Acyl carrier protein from Escherichia coli, the target of this work, belongs to a family that carries growing acyl chains between enzymes. Its site was a largely helical, methionine-rich surface bordered by charged residues and loops.

Target sequence: MVNREIVMDYILSCLQDLVENGVEIKPDSDLVNDLGLESIKVMVLLMMLEDRFDISIPINILLDVKTPAQLMETLLPWLENK

Starting nanobody (VHH): QVQLVESGGGLVQAGGSLRLSCAASGLTFSDYTLGWFRQAPGKEREFVAAIDSEGSTDYADSVKGRFTISRDNSKNTQYLQMNSLKPEDTAVYYCAAVGEIYDPSIRRYTYWGQGTQVTVSS

Predicted starting complex, target first:
Amino acid sequence: MVNREIVMDYILSCLQDLVENGVEIKPDSDLVNDLGLESIKVMVLLMMLEDRFDISIPINILLDVKTPAQLMETLLPWLENK
Amino acid sequence: QVQLVESGGGLVQAGGSLRLSCAASGLTFSDYTLGWFRQAPGKEREFVAAIDSEGSTDYADSVKGRFTISRDNSKNTQYLQMNSLKPEDTAVYYCAAVGEIYDPSIRRYTYWGQGTQVTVSS
């Protein structure tokens, strides 16, 4: 089933595709300030996550998420509810 | 009921061009970020291109300079113009839309089409 390591690994993998080359991506990196994710890239990330995990997440519960670790923690209840 | 329907896929020789279309029903694209993804056999679905409600775009590195995403809100349709096609572009292409604005009446924020096959032969 789904576990925290699988979720985190996928989030970091998606970010590798969205973030500029040479930028280090860590679970505590700030998505905007450290990684430079614009709003369009955040929307793309959401599309990828909802597709990979077959979930539907109201965008408003993600507005306060600032890091990959926070994103994982926010997603876990939705993934376990499958 | 929301539906996204892709069209314009097919068989094309390397170096050729195709234009994919995605039309929506049950949903108005104007407040959505729109995108295209693709999935080749045996691979994970990968991001291709996106366009937001203000017209800002993003592309995967592998398609930059060859593919152009656009939208026509009056027709509730988005497009992917694919030029200089390569065999590596062979995949099922999926249309996507994700809501940019919170609306408590909406139960789902991302919608996907069923996909259209693009095959690029050498």

All structures and outcomes described here were computed, and none was measured in the laboratory. Numbering is sequential along each chain and follows no antibody scheme.

Initially, binder T33, F37, F47, A96, V98, T110 and W112 covered target M43, V44, M47 and M48. CDR2 lay against target I40 and K41, while CDR3 reached target S56 to N60. Each mutant was made from, and compared with, the best design so far, termed the baseline.

## Mutant 1

A50L+R108I altered binder A50, which rested on target I40, and R108, which grazed target I55 and S56. The mutant was a far poorer predicted binder and could not be placed reliably. Leucine may have crowded target I40, although the lost charge could also have mattered.

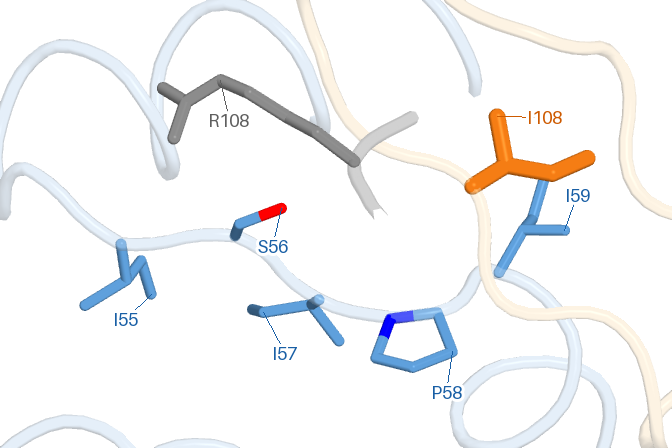
R108I overlaid on the baseline pose, with the old side chain gray, the new one orange and target I55 to I59 blue. Dashes in these pictures mark polar contacts in a single prediction; the discussion ignores those that don't recur across predictions.

## Mutant 2

In L34P+V98D, the original leucine brushed target M47, and the valine lay against target M43 and M47. A much poorer predicted binder resulted, with no dependable pose. Burying a carboxylate among methionines is costly, and proline may have distorted the binder's strand.

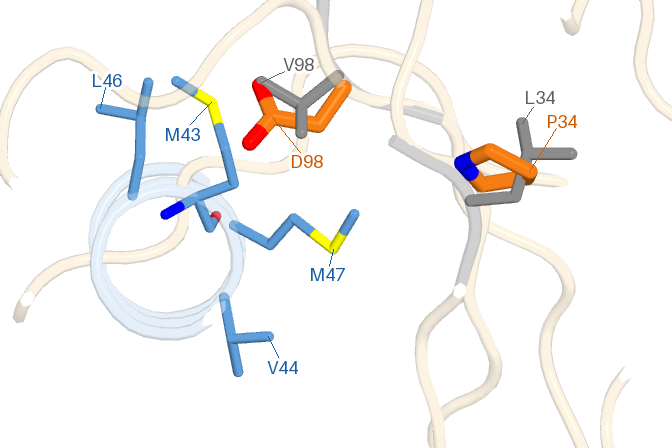
V98D+L34P overlaid on the baseline pose near target M43, V44, L46 and M47.

## Mutant 3

G99P+R107E replaced a glycine skimming target M43 and I59 and an arginine whose backbone hydrogen-bonded to target S56. Predicted binding was essentially unchanged, and the baseline stood. Binder P99 still grazed target M43, and E107 kept the bond, presumably because it required no particular side chain.

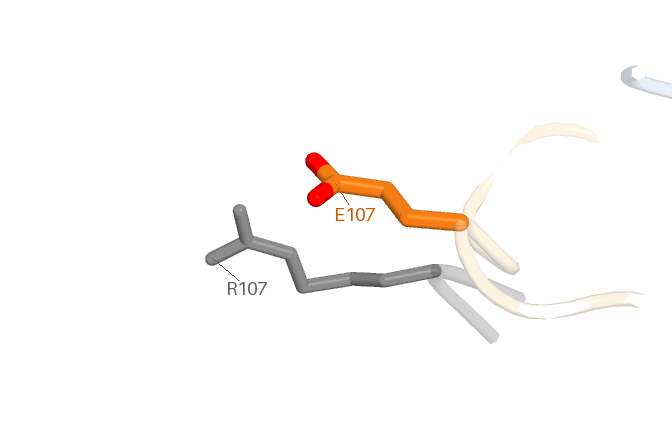
R107E, with no target residue close enough to be drawn.

## Mutant 4

Before Y109L+T110Y, binder Y109 covered target I57 and P58, while T110 touched target M47 and hydrogen-bonded to E50. The pair gave a far poorer predicted binder, lacking a credible pose. Tyrosine may have been too large for the threonine's place, but neither mutation was tested alone.

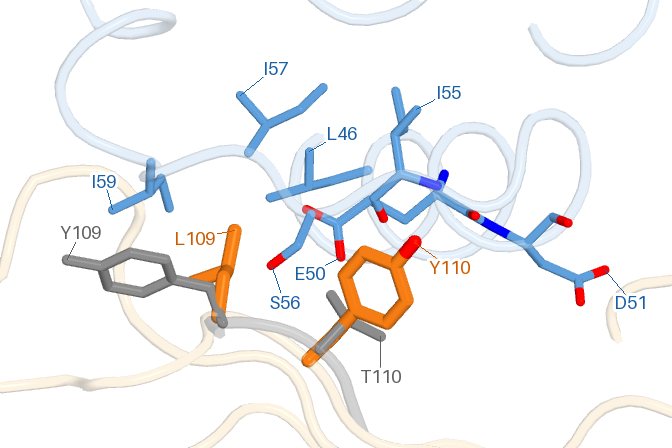
T110Y+Y109L overlaid on the baseline pose near target L46, E50 and I57.

## Mutant 5

A50S+T57R+D58Y+T110I changed three CDR2 residues on or near target I40, including the aspartate paired with target K41, and the threonine bonded to target E50. This was a poorer predicted binder, and its placement was uncertain. Removing two polar partners may have contributed.

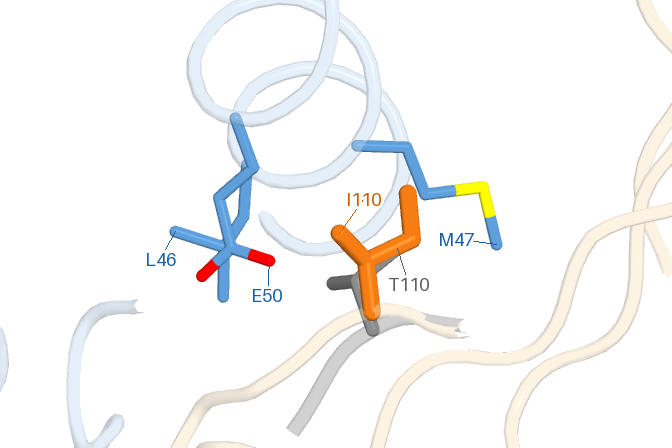
T110I overlaid on the baseline pose near target L46, M47 and E50.

## Mutant 6

In T33A+D52T+G99F+R108Q, binder T33 and D52 had rested on target M43 and I40 respectively, while G99 and R108 made glancing contacts. The mutant proved a much poorer predicted binder. No reliable complex emerged, possibly because trimming one side chain and enlarging another spoiled the fit around target M43.

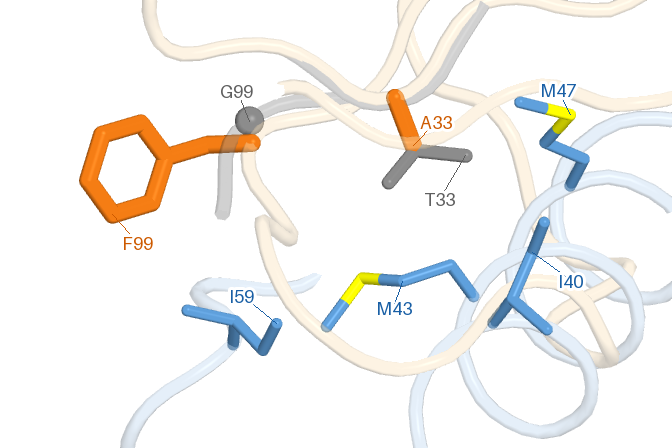
G99F+T33A overlaid on the baseline pose near target I40, M43, M47 and I59.

## Mutant 7

T57A+A97E+Y102N+R107F replaced residues that, respectively, grazed target I40, grazed M47, leaned on N60 and bonded to S56. The result was a far poorer predicted binder without a settled pose. A charge introduced near the hydrophobic patch was one plausible cause.

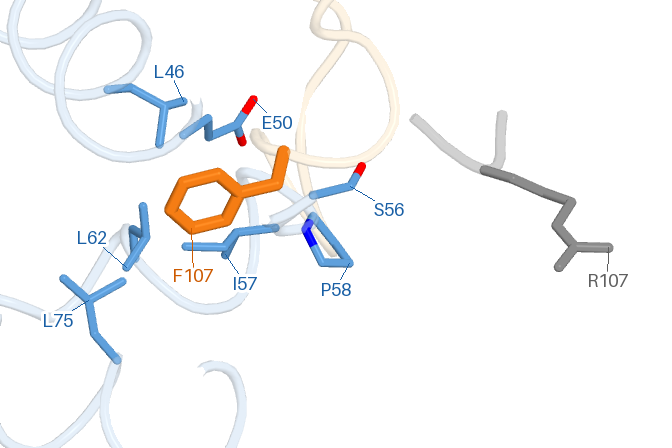
R107F overlaid on the baseline pose near target E50, S56, I57 and P58.

## Mutant 8

S56D+R107K+Y109F involved binder S56, near target I40; R107, bonded to target S56; and Y109, over target I57 and P58. It was neither a better nor a poorer predicted binder and was not retained. Binder D56 remained peripheral, K107 lost the bond and F109 preserved the packing, suggesting that the tyrosine hydroxyl was dispensable.

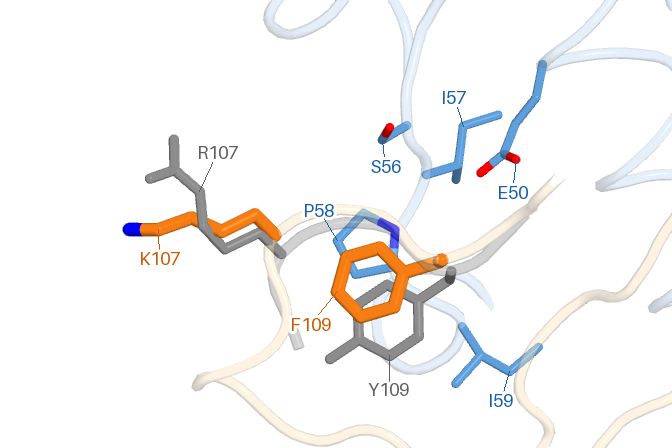
Y109F+R107K beside target E50 and S56 to I59.

## Mutant 9

T33R+G99A enlarged two residues by target M43, which the threonine contacted closely and the glycine only lightly. The mutant was a much poorer predicted binder, with no trustworthy pose. Since binder position 99 had tolerated proline, the long, charged arginine seemed the likelier cause.

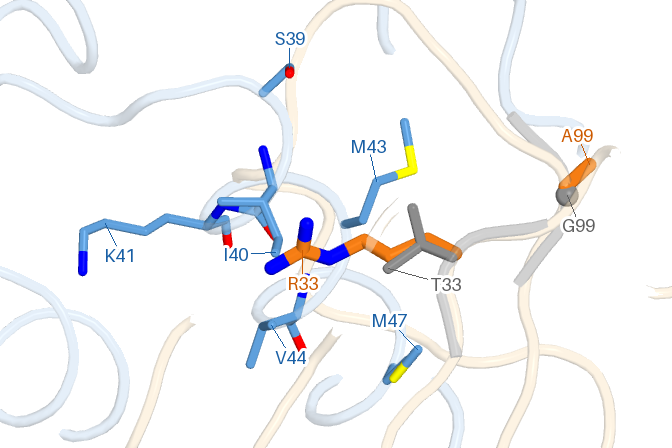
T33R+G99A overlaid on the baseline pose near target I40, M43, V44 and M47.

## Mutant 10

T33V+A97L+Y109L altered residues lying, respectively, on target M43, near M47, and across I57 and P58. It yielded a far poorer predicted binder whose position was unresolved. Added hydrophobicity apparently did not suffice, perhaps because the new shapes fitted badly.

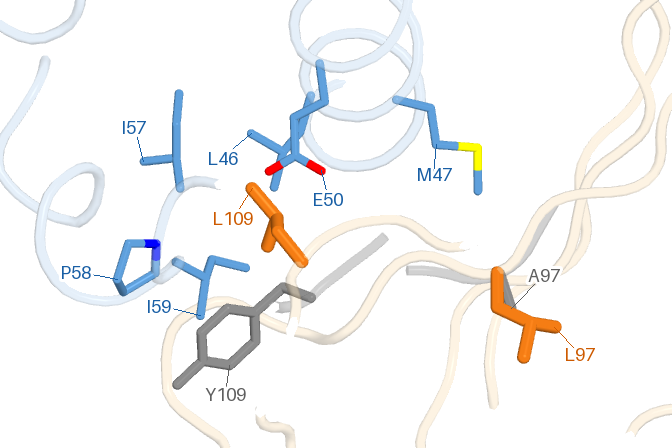
Y109L+A97L overlaid on the baseline pose near target M47, I57 and P58.

## Mutant 11

T33I+D58W+Y109W+T110V replaced the binder's partners for target M43, K41, P58 and E50, respectively. This combination was a much poorer predicted binder and had no convincing pose. Two bulky tryptophans or the loss of two threonine hydroxyls could have been responsible.

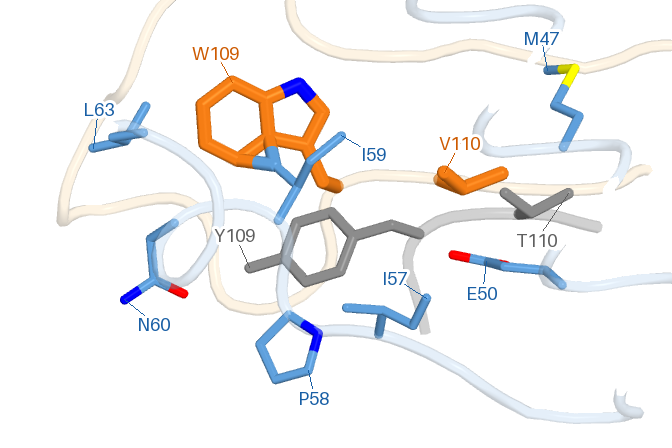
Y109W+T110V beside target M47, E50 and I57 to N60.

## Mutant 12

In S56I+S105G+R108K, binder S56 had brushed target I40, S105 had no lasting contact, and R108 had grazed target I55 and S56. The mutant was a better predicted binder and became the baseline. Binder K108 formed a salt bridge with target D54, while I56 and G105 gained no contacts. The charge pair may have helped, as may glycine's backbone freedom.

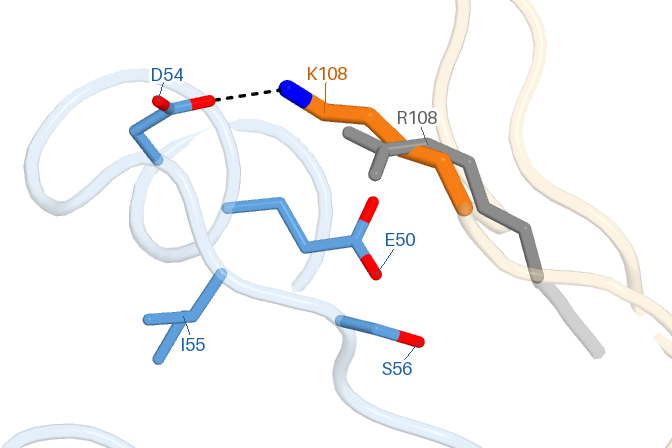
R108K beside target E50, D54, I55 and S56.

## Mutant 13

T33N+L34I+Y102E+Y109R changed binder T33, now on target M43 and M47, its peripheral neighbour L34, and two tyrosines on target P58, with Y102 also touching target N60. A far poorer predicted binder followed, with no reliable placement. Polar and charged replacements probably suited these largely nonpolar contacts badly.

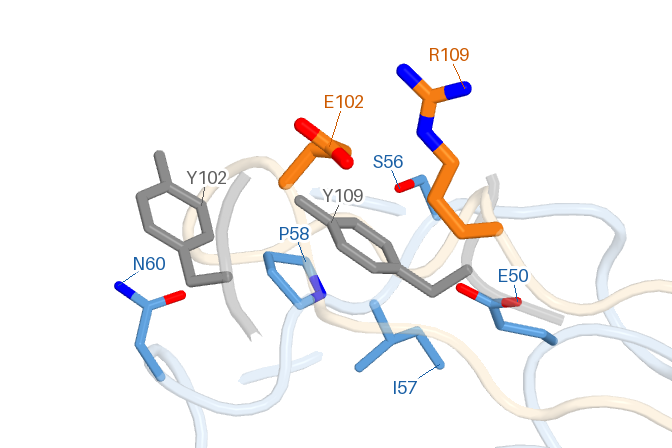
Y109R+Y102E overlaid on the baseline pose near target E50, P58 and N60.

## Mutant 14

Before G35M+D58S+T110I, binder G35 skimmed target M47, D58 contacted target I40 and K41, and T110 touched target M47 and bonded twice to E50. The mutant was a poorer predicted binder. Binder M35 reached target M43, V44 and M47, but S58 lost the salt bridge to target K41, and I110 both bonds to target E50. The pose shifted, bringing binder Y102 onto target I59 while T33, F37 and A50 lost packing. The methionine may have displaced its neighbours.

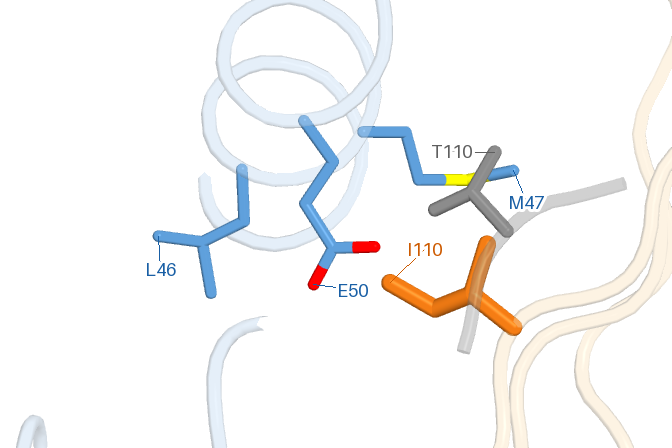
T110I beside target L46, M47 and E50.

## Mutant 15

I56K+V98I+I106V+Y109T altered binder I56, near target I40; V98, on target M43 and M47; I106, without a steady partner; and Y109, on target P58. This better predicted binder was carried forward. Binder K56 formed a salt bridge with target E38, I98 additionally reached target L46, and T109 hydrogen-bonded to target S56. Together, these gains apparently outweighed the lost ring packing and the lost contacts of binder T33 with target M47 and binder R107 with target S56.

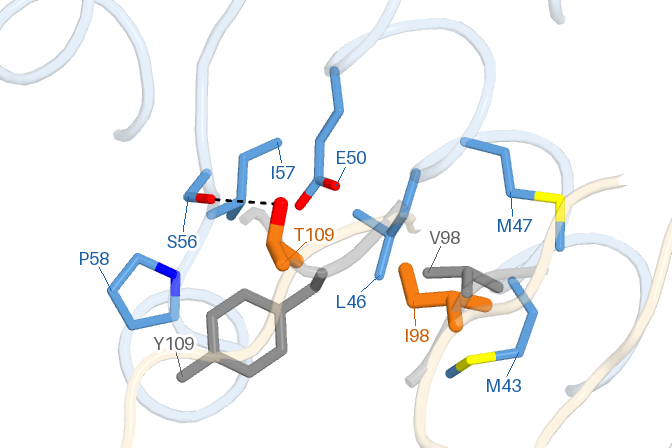
V98I+Y109T beside target M43, L46, M47 and S56.

## Mutant 16

D58L+I101H replaced an aspartate that touched target I40 and formed a salt bridge with K41, and an isoleucine lacking stable contacts. The pair made a better predicted binder, which became the baseline. Binder L58 lay against target I40 and K41, while H101 stayed unengaged. Leucine plausibly suited the isoleucine and the lysine's aliphatic stem, although an indirect effect of histidine could not be excluded.

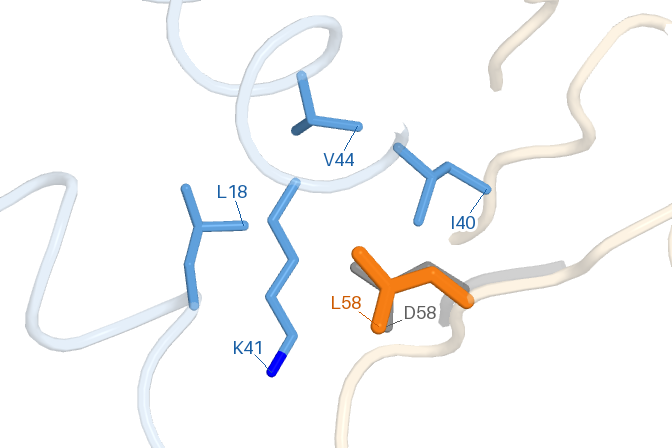
D58L beside target L18, I40, K41 and V44.

## Mutant 17

I98V+R107E+K108R+T109Y combined three reversions with a previously tolerated glutamate. In this baseline, binder I98 touched target M43, L46 and M47; R107 touched target W78; and K108 touched target I59 and bonded to the I57 backbone. Binder residues 107 to 109 all hydrogen-bonded to target S56.

The mutant was a far poorer predicted binder. Binder V98 no longer reached target L46, E107 scarcely met target S56, and R108 merely rested on it. Binder Y109 regained target I57 and P58 and bonded to target S56 through its backbone, which apparently could not offset these losses.

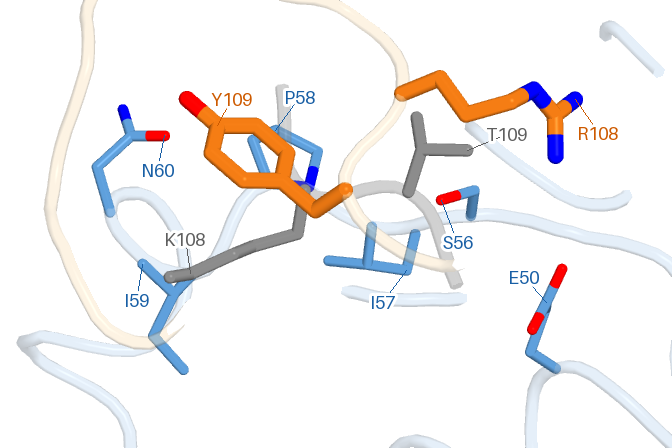
K108R+T109Y, with the baseline overlaid on the mutant's pose, near target E50 and S56 to N60.

## The resulting interface

Mutant 16 was the best design, and a far better predicted binder than the starting nanobody. It carried S56K+D58L+V98I+I101H+S105G+I106V+R108K+Y109T.

Final sequence: QVQLVESGGGLVQAGGSLRLSCAASGLTFSDYTLGWFRQAPGKEREFVAAIDSEGKTLYADSVKGRFTISRDNSKNTQYLQMNSLKPEDTAVYYCAAIGEHYDPGVRKTTYWGQGTQVTVSS

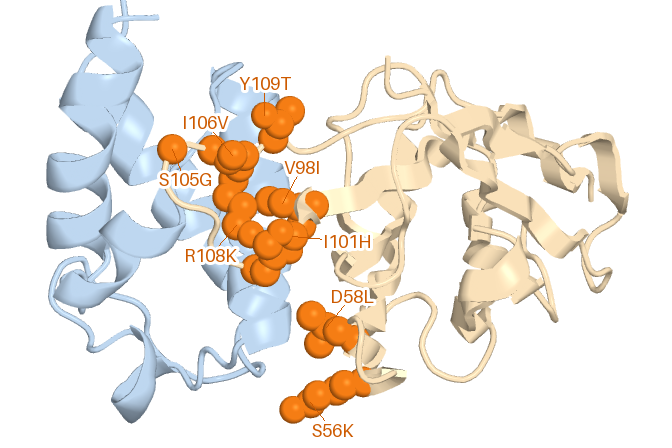
The final complex, with the target pale blue, the binder pale orange and side chains differing from the start as orange spheres.

The predictions favored a closely fitted hydrophobic centre, with binder F37, F47, A96 and I98 covering the target helix from M43 to M48. Threonine was preferred at binder positions 33, against target M43, and 110, bonded to target E50. Every mutant replacing either fared worse, although always alongside other mutations.

At one edge, the favored CDR2 placed a small A50 and an aliphatic L58 on target I40, with a cationic K56 facing target E38. At the other, binder R107, K108 and T109 hydrogen-bonded along target S56 and I57, largely through backbone atoms, while binder Y102 covered target I59 and N60. Binder R45 and W112 flanked target D51. Neither a ring at binder position 109 nor the salt bridges to target K41 and D54 persisted in the best design.

Because mutations came in groups, individual effects remained inferences. On balance, the predictions favored keeping charge away from binder positions 33, 97 and 98, proline away from 34, and extra bulk away from 35, 50 and 110.